# Fitting a nanobody to the strands and loops of a DUF2283 protein

The nanobody covers a set of β-strands and adjoining loops on a DUF2283 domain-containing protein from Actinomycetes, a surface where charged side chains lie among aliphatic ones. All three of its binding loops, CDR1, CDR2 and CDR3, reach the target.

Target sequence: MRVTFDAEDNVGYIHFVEEPMPDRSARRIVAEDERGSAVVLDFDGEGRLIGVELLSARRQLHPDLLGTADRVG

Starting nanobody: QVQLVESGGGLVQAGGSLTLSCVASGRTRHVYGYGWFRQAPGKEREFVAAINWLRDTTNYADSVKGRFTISRDDAKNTVYLQMNSLKPEETAVYYCAAAKGLTYGREAPEYAYWGQGTQVTVSS

Predicted starting complex, target first:
């Protein structure tokens, strides 16, 4: 399990599987936190969970988890 | 860290058609929405069309419904605006914009990234 963080755009991603990144047309479930920011669950073509995207990472991820994330931006 | 480049503008006669393209580059995986806005000389920037595939929505200004179509090619990081039956009053600079997350797409402040624009001139 690998966490990545784009600090410039404030986007986090939790990778449950190693590469590749999911097809953007693939199945997804969108949740909205109490402040209106998205949490996107990504699934492969067979309906299996492969990752979670956090579109307001500094608020949506615990600081300890964020602090250990690989920086990608 | 997202750059947007518009193309496809130019001179067209009234009743004609143009297709605008907007190519996104940089770190684009978090981009879930594109919008087109336009600004005519002496007027405020106005909304034209938006697409958001996190919401699975398209939106159009009332003045362009039925004539303009927004679409995307995710593999190319490109969004298109097909403009048919163009009118002289649609002469403007057209801007592409991109957003992350859950946007309705009608309001300029929803967009974090903007292109420099492409000129469309519709002659009578």

Every structure and binding outcome here comes from computational prediction, not measurement. Residues are numbered sequentially along each chain, not by an antibody scheme. Each step mutates the parent sequence, meaning the best nanobody so far, and is judged against it.

## Step 1: G101Y

G101, in CDR3, only grazes target L55. A tyrosine here is predicted to destabilize the complex, so the parent sequence stays. No reliable pose emerges to explain why, though the ring may not fit among the surrounding residues as they stand.

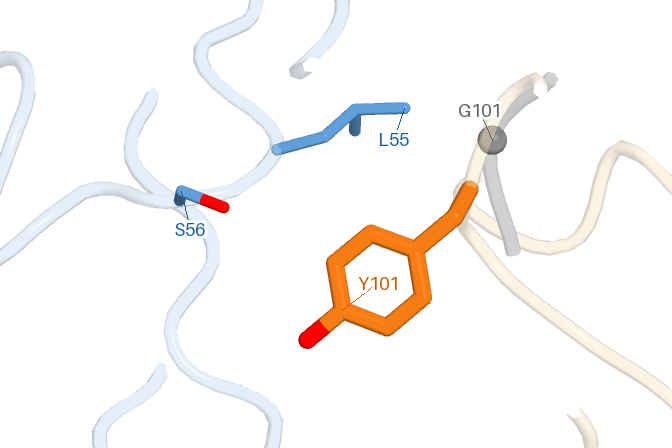
G101Y near target L55 and S56, with the old side chain gray, the new one orange and target residues blue. Each close-up shows one of several predicted models, with close polar atoms joined by dashes; the text counts only contacts that most of the models share.

## Step 2: R27M+R29K+Y113I

In CDR1, R27 forms a salt bridge with target D6 and touches V72, while R29 rests on target M21 and hydrogen-bonds to the P22 backbone. Y113, in CDR3, hydrogen-bonds to target D9. Predicted affinity falls, and the mutations are dropped. The pose is uncertain, but methionine and isoleucine cannot reproduce the polar bonds to those aspartates, which may contribute.

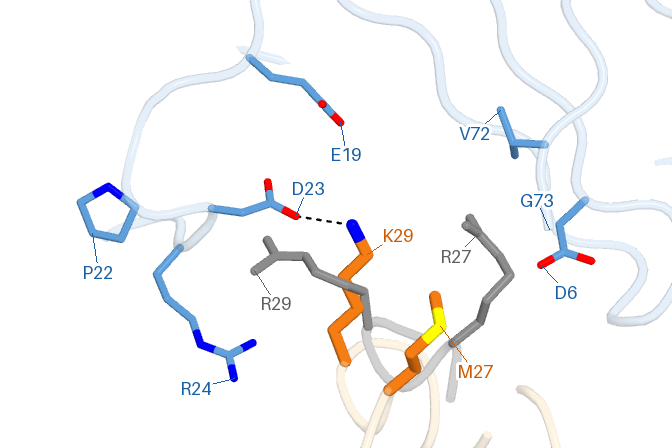
R29K and R27M, with target D6, P22, D23, R24 and V72.

## Step 3: H30W+L54I+G101W

H30, in CDR1, hydrogen-bonds to target D9 and lies against V11. L54, in CDR2, covers target V30 and V40, and G101 sits at the edge of target L55. The combination is predicted to destabilize the complex and is set aside. The nanobody cannot be placed with confidence; crowding by the tryptophans is one possible cause.

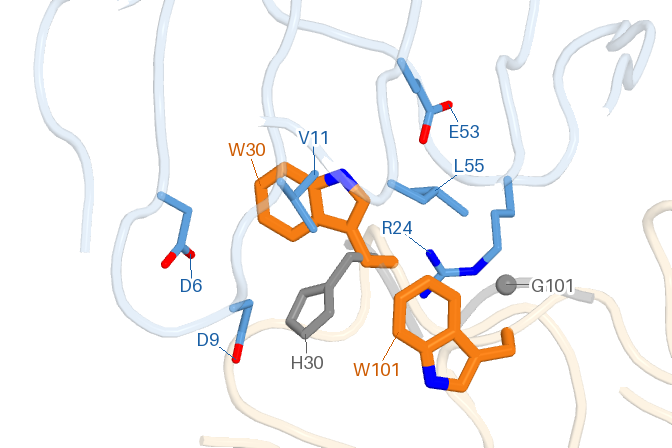
H30W and G101W among target D6, D9, V11, R24, E53 and L55.

## Step 4: W53L+R55K+G101Y

In CDR2, W53 leans on target R24 and makes a backbone hydrogen bond to target R28, while R55 has no lasting partner. G101 still just brushes target L55. Predicted affinity rises sharply, and all three mutations enter the parent sequence.

The nanobody shifts. Y101 now spreads across target V30, E32, S37, A38 and L55 and hydrogen-bonds to E32. K55 lies on target V30 and forms a salt bridge with the same glutamate, while L53 hardly reaches target R28. In CDR1, R27 trades target V72 for salt bridges with E8 and D9, and R29 releases target M21 and P22.

Tyrosine suits this patch, offering a ring to the aliphatic side chains and a hydroxyl to the carboxylate. Since G101Y alone was unfavorable, the CDR2 mutations probably permit a pose that accommodates it.

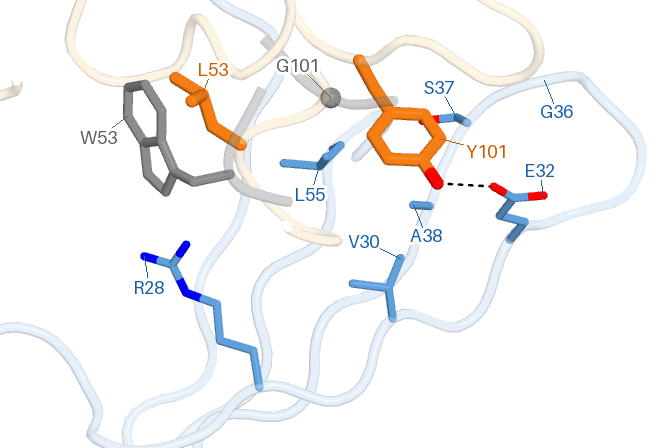
G101Y and W53L, with target R28, V30, E32, S37, A38 and L55.

## Step 5: P109S

P109 sits in CDR3 without persistent target contact. Serine is predicted to stabilize the complex and is carried forward. It has no steady partner either, so contacts do not explain the gain; removing proline's backbone constraint may let the loop settle.

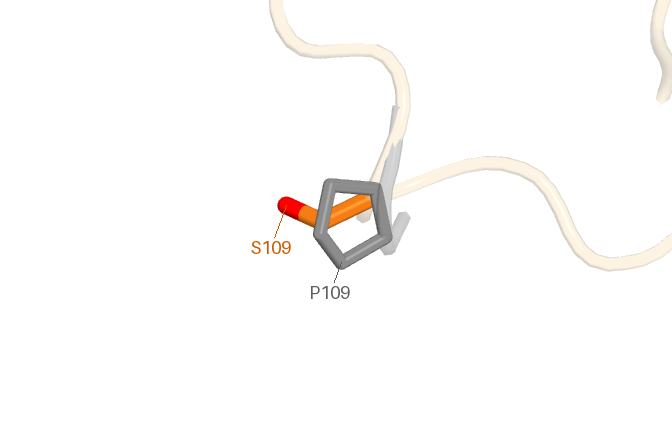
P109S, with no target residue near enough to draw.

## Step 6: K55Y+Y101G+T103I

Nanobody K55 and Y101 both engage target V30 and E32, and T103, in CDR3, hydrogen-bonds to the backbone of target G36. Predicted affinity falls steeply, leaving the parent sequence unchanged.

Y55 keeps target V30 but offers E32 a hydrogen bond in place of a salt bridge. I103 touches target E32, and G101 only skims target L55. Nanobody K100 exchanges its bonds to the target backbone for a salt bridge with D9. Losing the ring at 101 is a likely cost, though this step cannot separate the mutations.

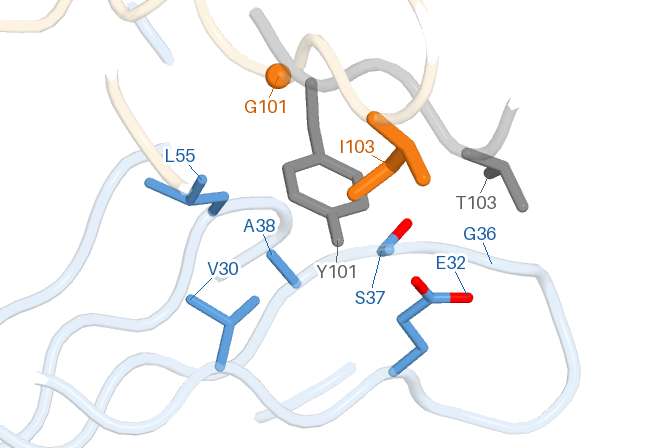
Y101G and T103I beside target V30, E32, G36, S37, A38 and L55.

## Step 7: A108L

A108 is another CDR3 residue with no regular target partner. With leucine, predicted affinity rises, and the mutation joins the parent sequence. L108 also makes no lasting contact, and nanobody L54 loses touch with target V40, so the interface offers no evident explanation.

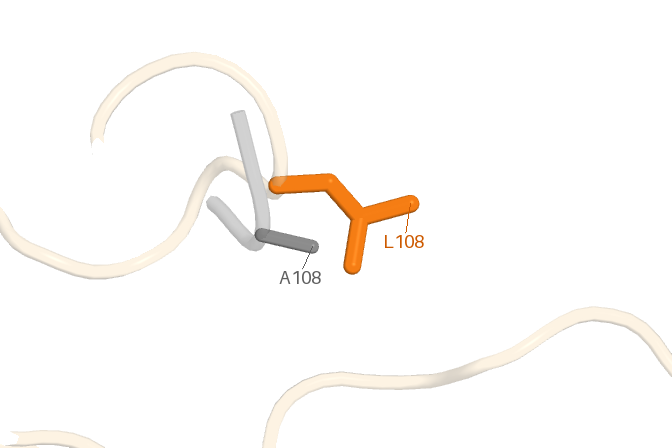
A108L, with no target residue within drawing range.

## Step 8: Y32V

Y32, in CDR1, lies against target E53 and L55 and hydrogen-bonds to E53. Valine is predicted to destabilize the complex severely and is not kept. No dependable pose remains, plausibly because this short side chain has neither the reach nor the hydroxyl.

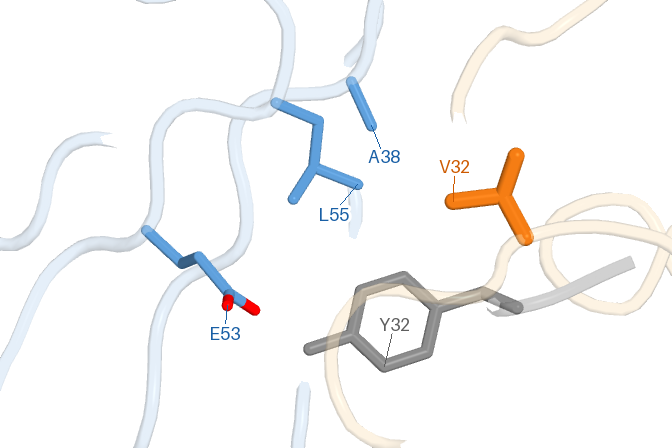
Y32V near target A38, E53 and L55.

## Step 9: Y32L

Leucine now replaces the same tyrosine over target E53 and L55. Predicted affinity again falls far below that of the parent sequence, which keeps Y32. The pose is unresolved here too. A longer aliphatic group is no remedy, suggesting that the site needs the aromatic ring, its hydrogen bond, or both.

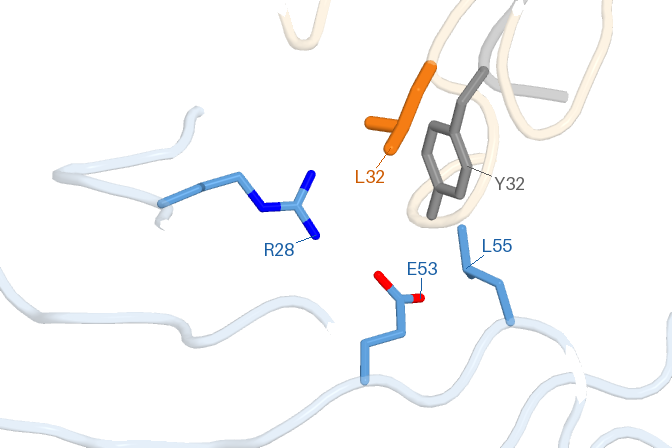
Y32L near target R28, E53 and L55.

## Step 10: R27K

Nanobody R27 now forms salt bridges with target D6 and D9 and rests against E8. Lysine is predicted to destabilize the complex, so arginine stays.

Yet K27 pairs with target D6, E8 and D9 and touches G73. The cost may lie in CDR2, where L54 now rests on target R28 but loses its backbone hydrogen bond to it, and D56 loses its salt bridge to that arginine. A conservative mutation can look good locally while disturbing another loop.

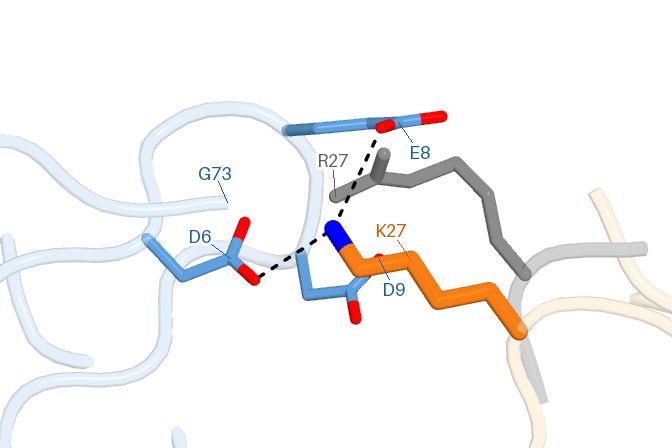
R27K with target D6, E8, D9 and G73.

## Step 11: Y101L

Nanobody Y101 spans target V30, E32, S37, A38 and L55. With leucine, predicted affinity falls heavily, and the mutation is discarded. L101 holds only target L55, and in CDR1, R27 loses target E8 and D9 while H30 loses target D6. New contacts, such as nanobody L54 on target V30, apparently cannot compensate. Hydrophobicity alone seems insufficient here.

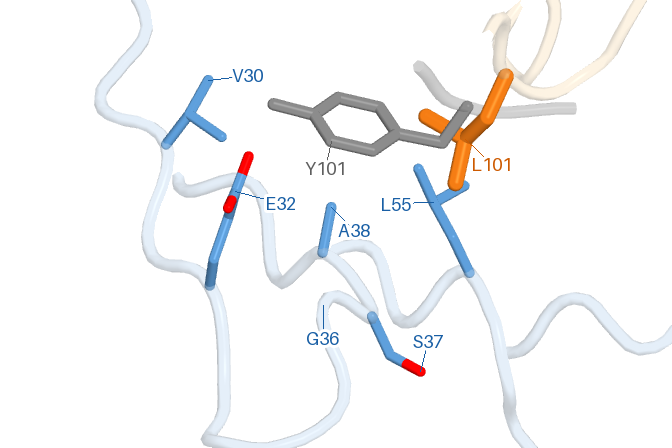
Y101L against target V30, E32, G36, S37, A38 and L55.

## Step 12: R27S+L54F+Y101I

R27 pairs with target D6 and D9, L54 makes a backbone hydrogen bond to target R28, and Y101 fills the patch around target E32. Together the replacements are predicted to destabilize the complex greatly, and none is retained. There is no convincing pose, but losing both the charge at 27 and the ring at 101 could account for the result. The effect of L54F alone is unknown.

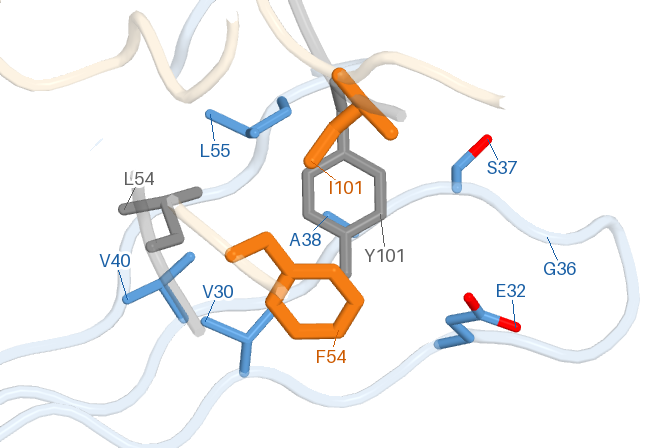
Y101I and L54F, with target V30, E32, A38, V40 and L55.

## Step 13: K100Y

K100, in CDR3, hydrogen-bonds to the backbone of target D9 and L55 and lies along L55. Predicted affinity falls with tyrosine, so the parent sequence keeps lysine. Y100 merely rests on target D9. A flexible chain ending in an ammonium group can probably link these two target loops in a way a rigid phenol cannot.

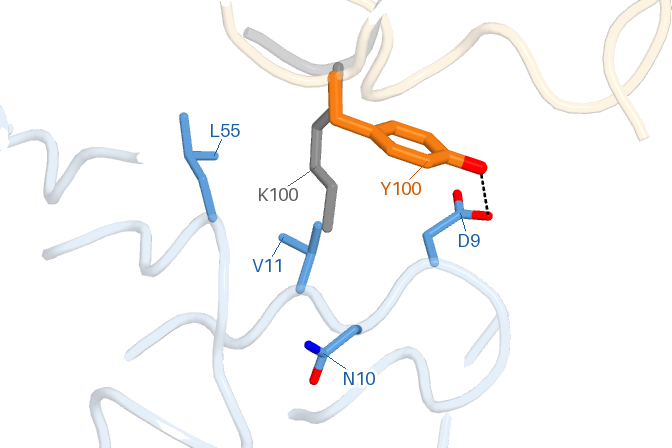
K100Y beside target D9, N10, V11 and L55.

## Step 14: Y101G

This reversion removes only the ring that covers target V30, A38 and L55 and bonds to E32. It is predicted to destabilize the complex strongly, and Y101 stays.

Glycine scarcely meets target L55, and the pose shifts. Nanobody R27 leaves target E8 and D9 for the V72 backbone, and V31 regains its starting backbone hydrogen bond to target R24. This isolates the tyrosine's contribution: unfavorable in the starting nanobody, it now appears to hold the whole pose in place.

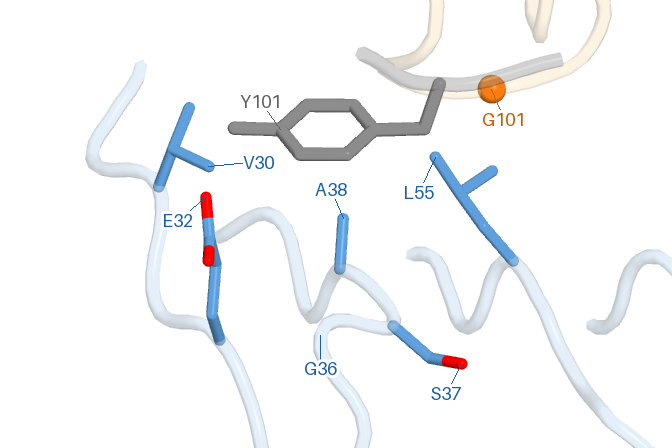
Y101G with target V30, E32, G36, S37, A38 and L55.

## Step 15: R27E

This mutation reverses the charge of the CDR1 residue facing target D6, E8 and D9. Predicted affinity falls a long way, and the parent sequence stands. No trustworthy pose is found, but repulsion between glutamate and the acidic cluster is the natural inference.

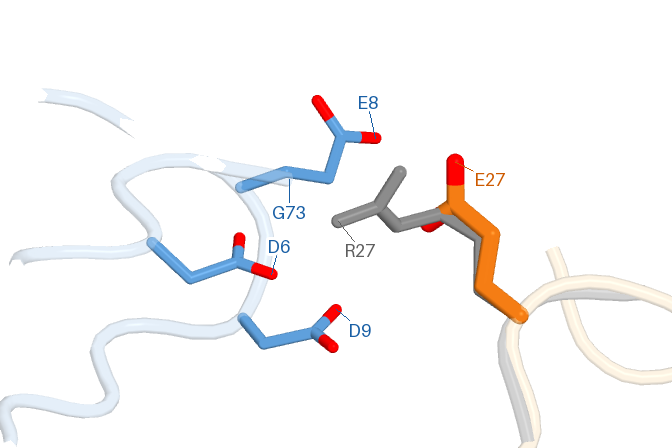
R27E laid onto the earlier design's pose, with target D6, E8, D9 and G73.

## Step 16: K55S+Y101G+T103I

K55 and Y101 share target V30 and E32, while T103 now only lightly contacts target E32 and G36. These mutations are predicted to destabilize the complex substantially and are rejected. The placement is uncertain. Y101G is very costly on its own and could suffice as the cause, so little can be concluded about K55S or T103I.

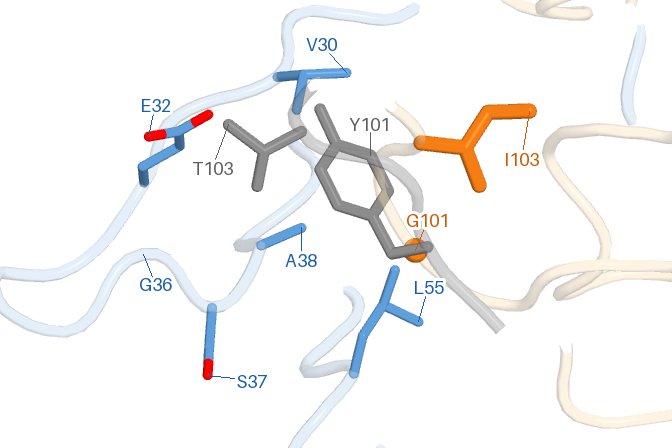
Y101G and T103I near target V30, E32, G36, S37, A38 and L55.

## The resulting design: W53L+R55K+G101Y+A108L+P109S

The best design carries the mutations from steps 4, 5 and 7. Its predicted affinity is far above that of the starting nanobody, and its interface is modelled with confidence.

Final nanobody: QVQLVESGGGLVQAGGSLTLSCVASGRTRHVYGYGWFRQAPGKEREFVAAINLLKDTTNYADSVKGRFTISRDDAKNTVYLQMNSLKPEETAVYYCAAAKYLTYGRELSEYAYWGQGTQVTVSS

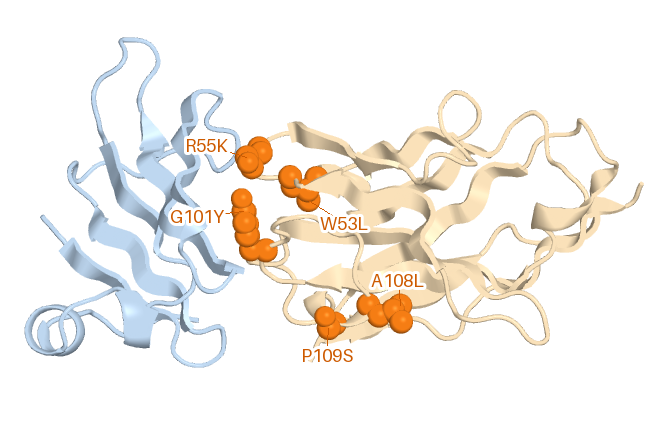
The whole final complex, with the target pale blue, the nanobody pale orange and side chains that differ from the start as orange spheres.

## What this target wants from a binder

The predictions favor tyrosines where the target places a glutamate beside aliphatic surface: nanobody Y32 at target E53 and L55, and Y101 at target E32, V30, A38 and L55. The benefit of Y101 appears only in designs that also carry L53 and K55, whose separate contributions are untested.

They also favor arginine at nanobody position 27, facing target D6, E8 and D9, and lysine at 100, reaching the backbone of target D9 and L55. In the modelled interface, H30 bonds to target D9, K55 pairs with target E32, and L54 and D56 hold target R28. Nanobody L108 and S109 raise predicted affinity without steady target contact.

The predictions argue against aliphatic replacements for either tyrosine, glycine at 101 in this pose, tyrosine at 100, and lysine or especially glutamate at 27.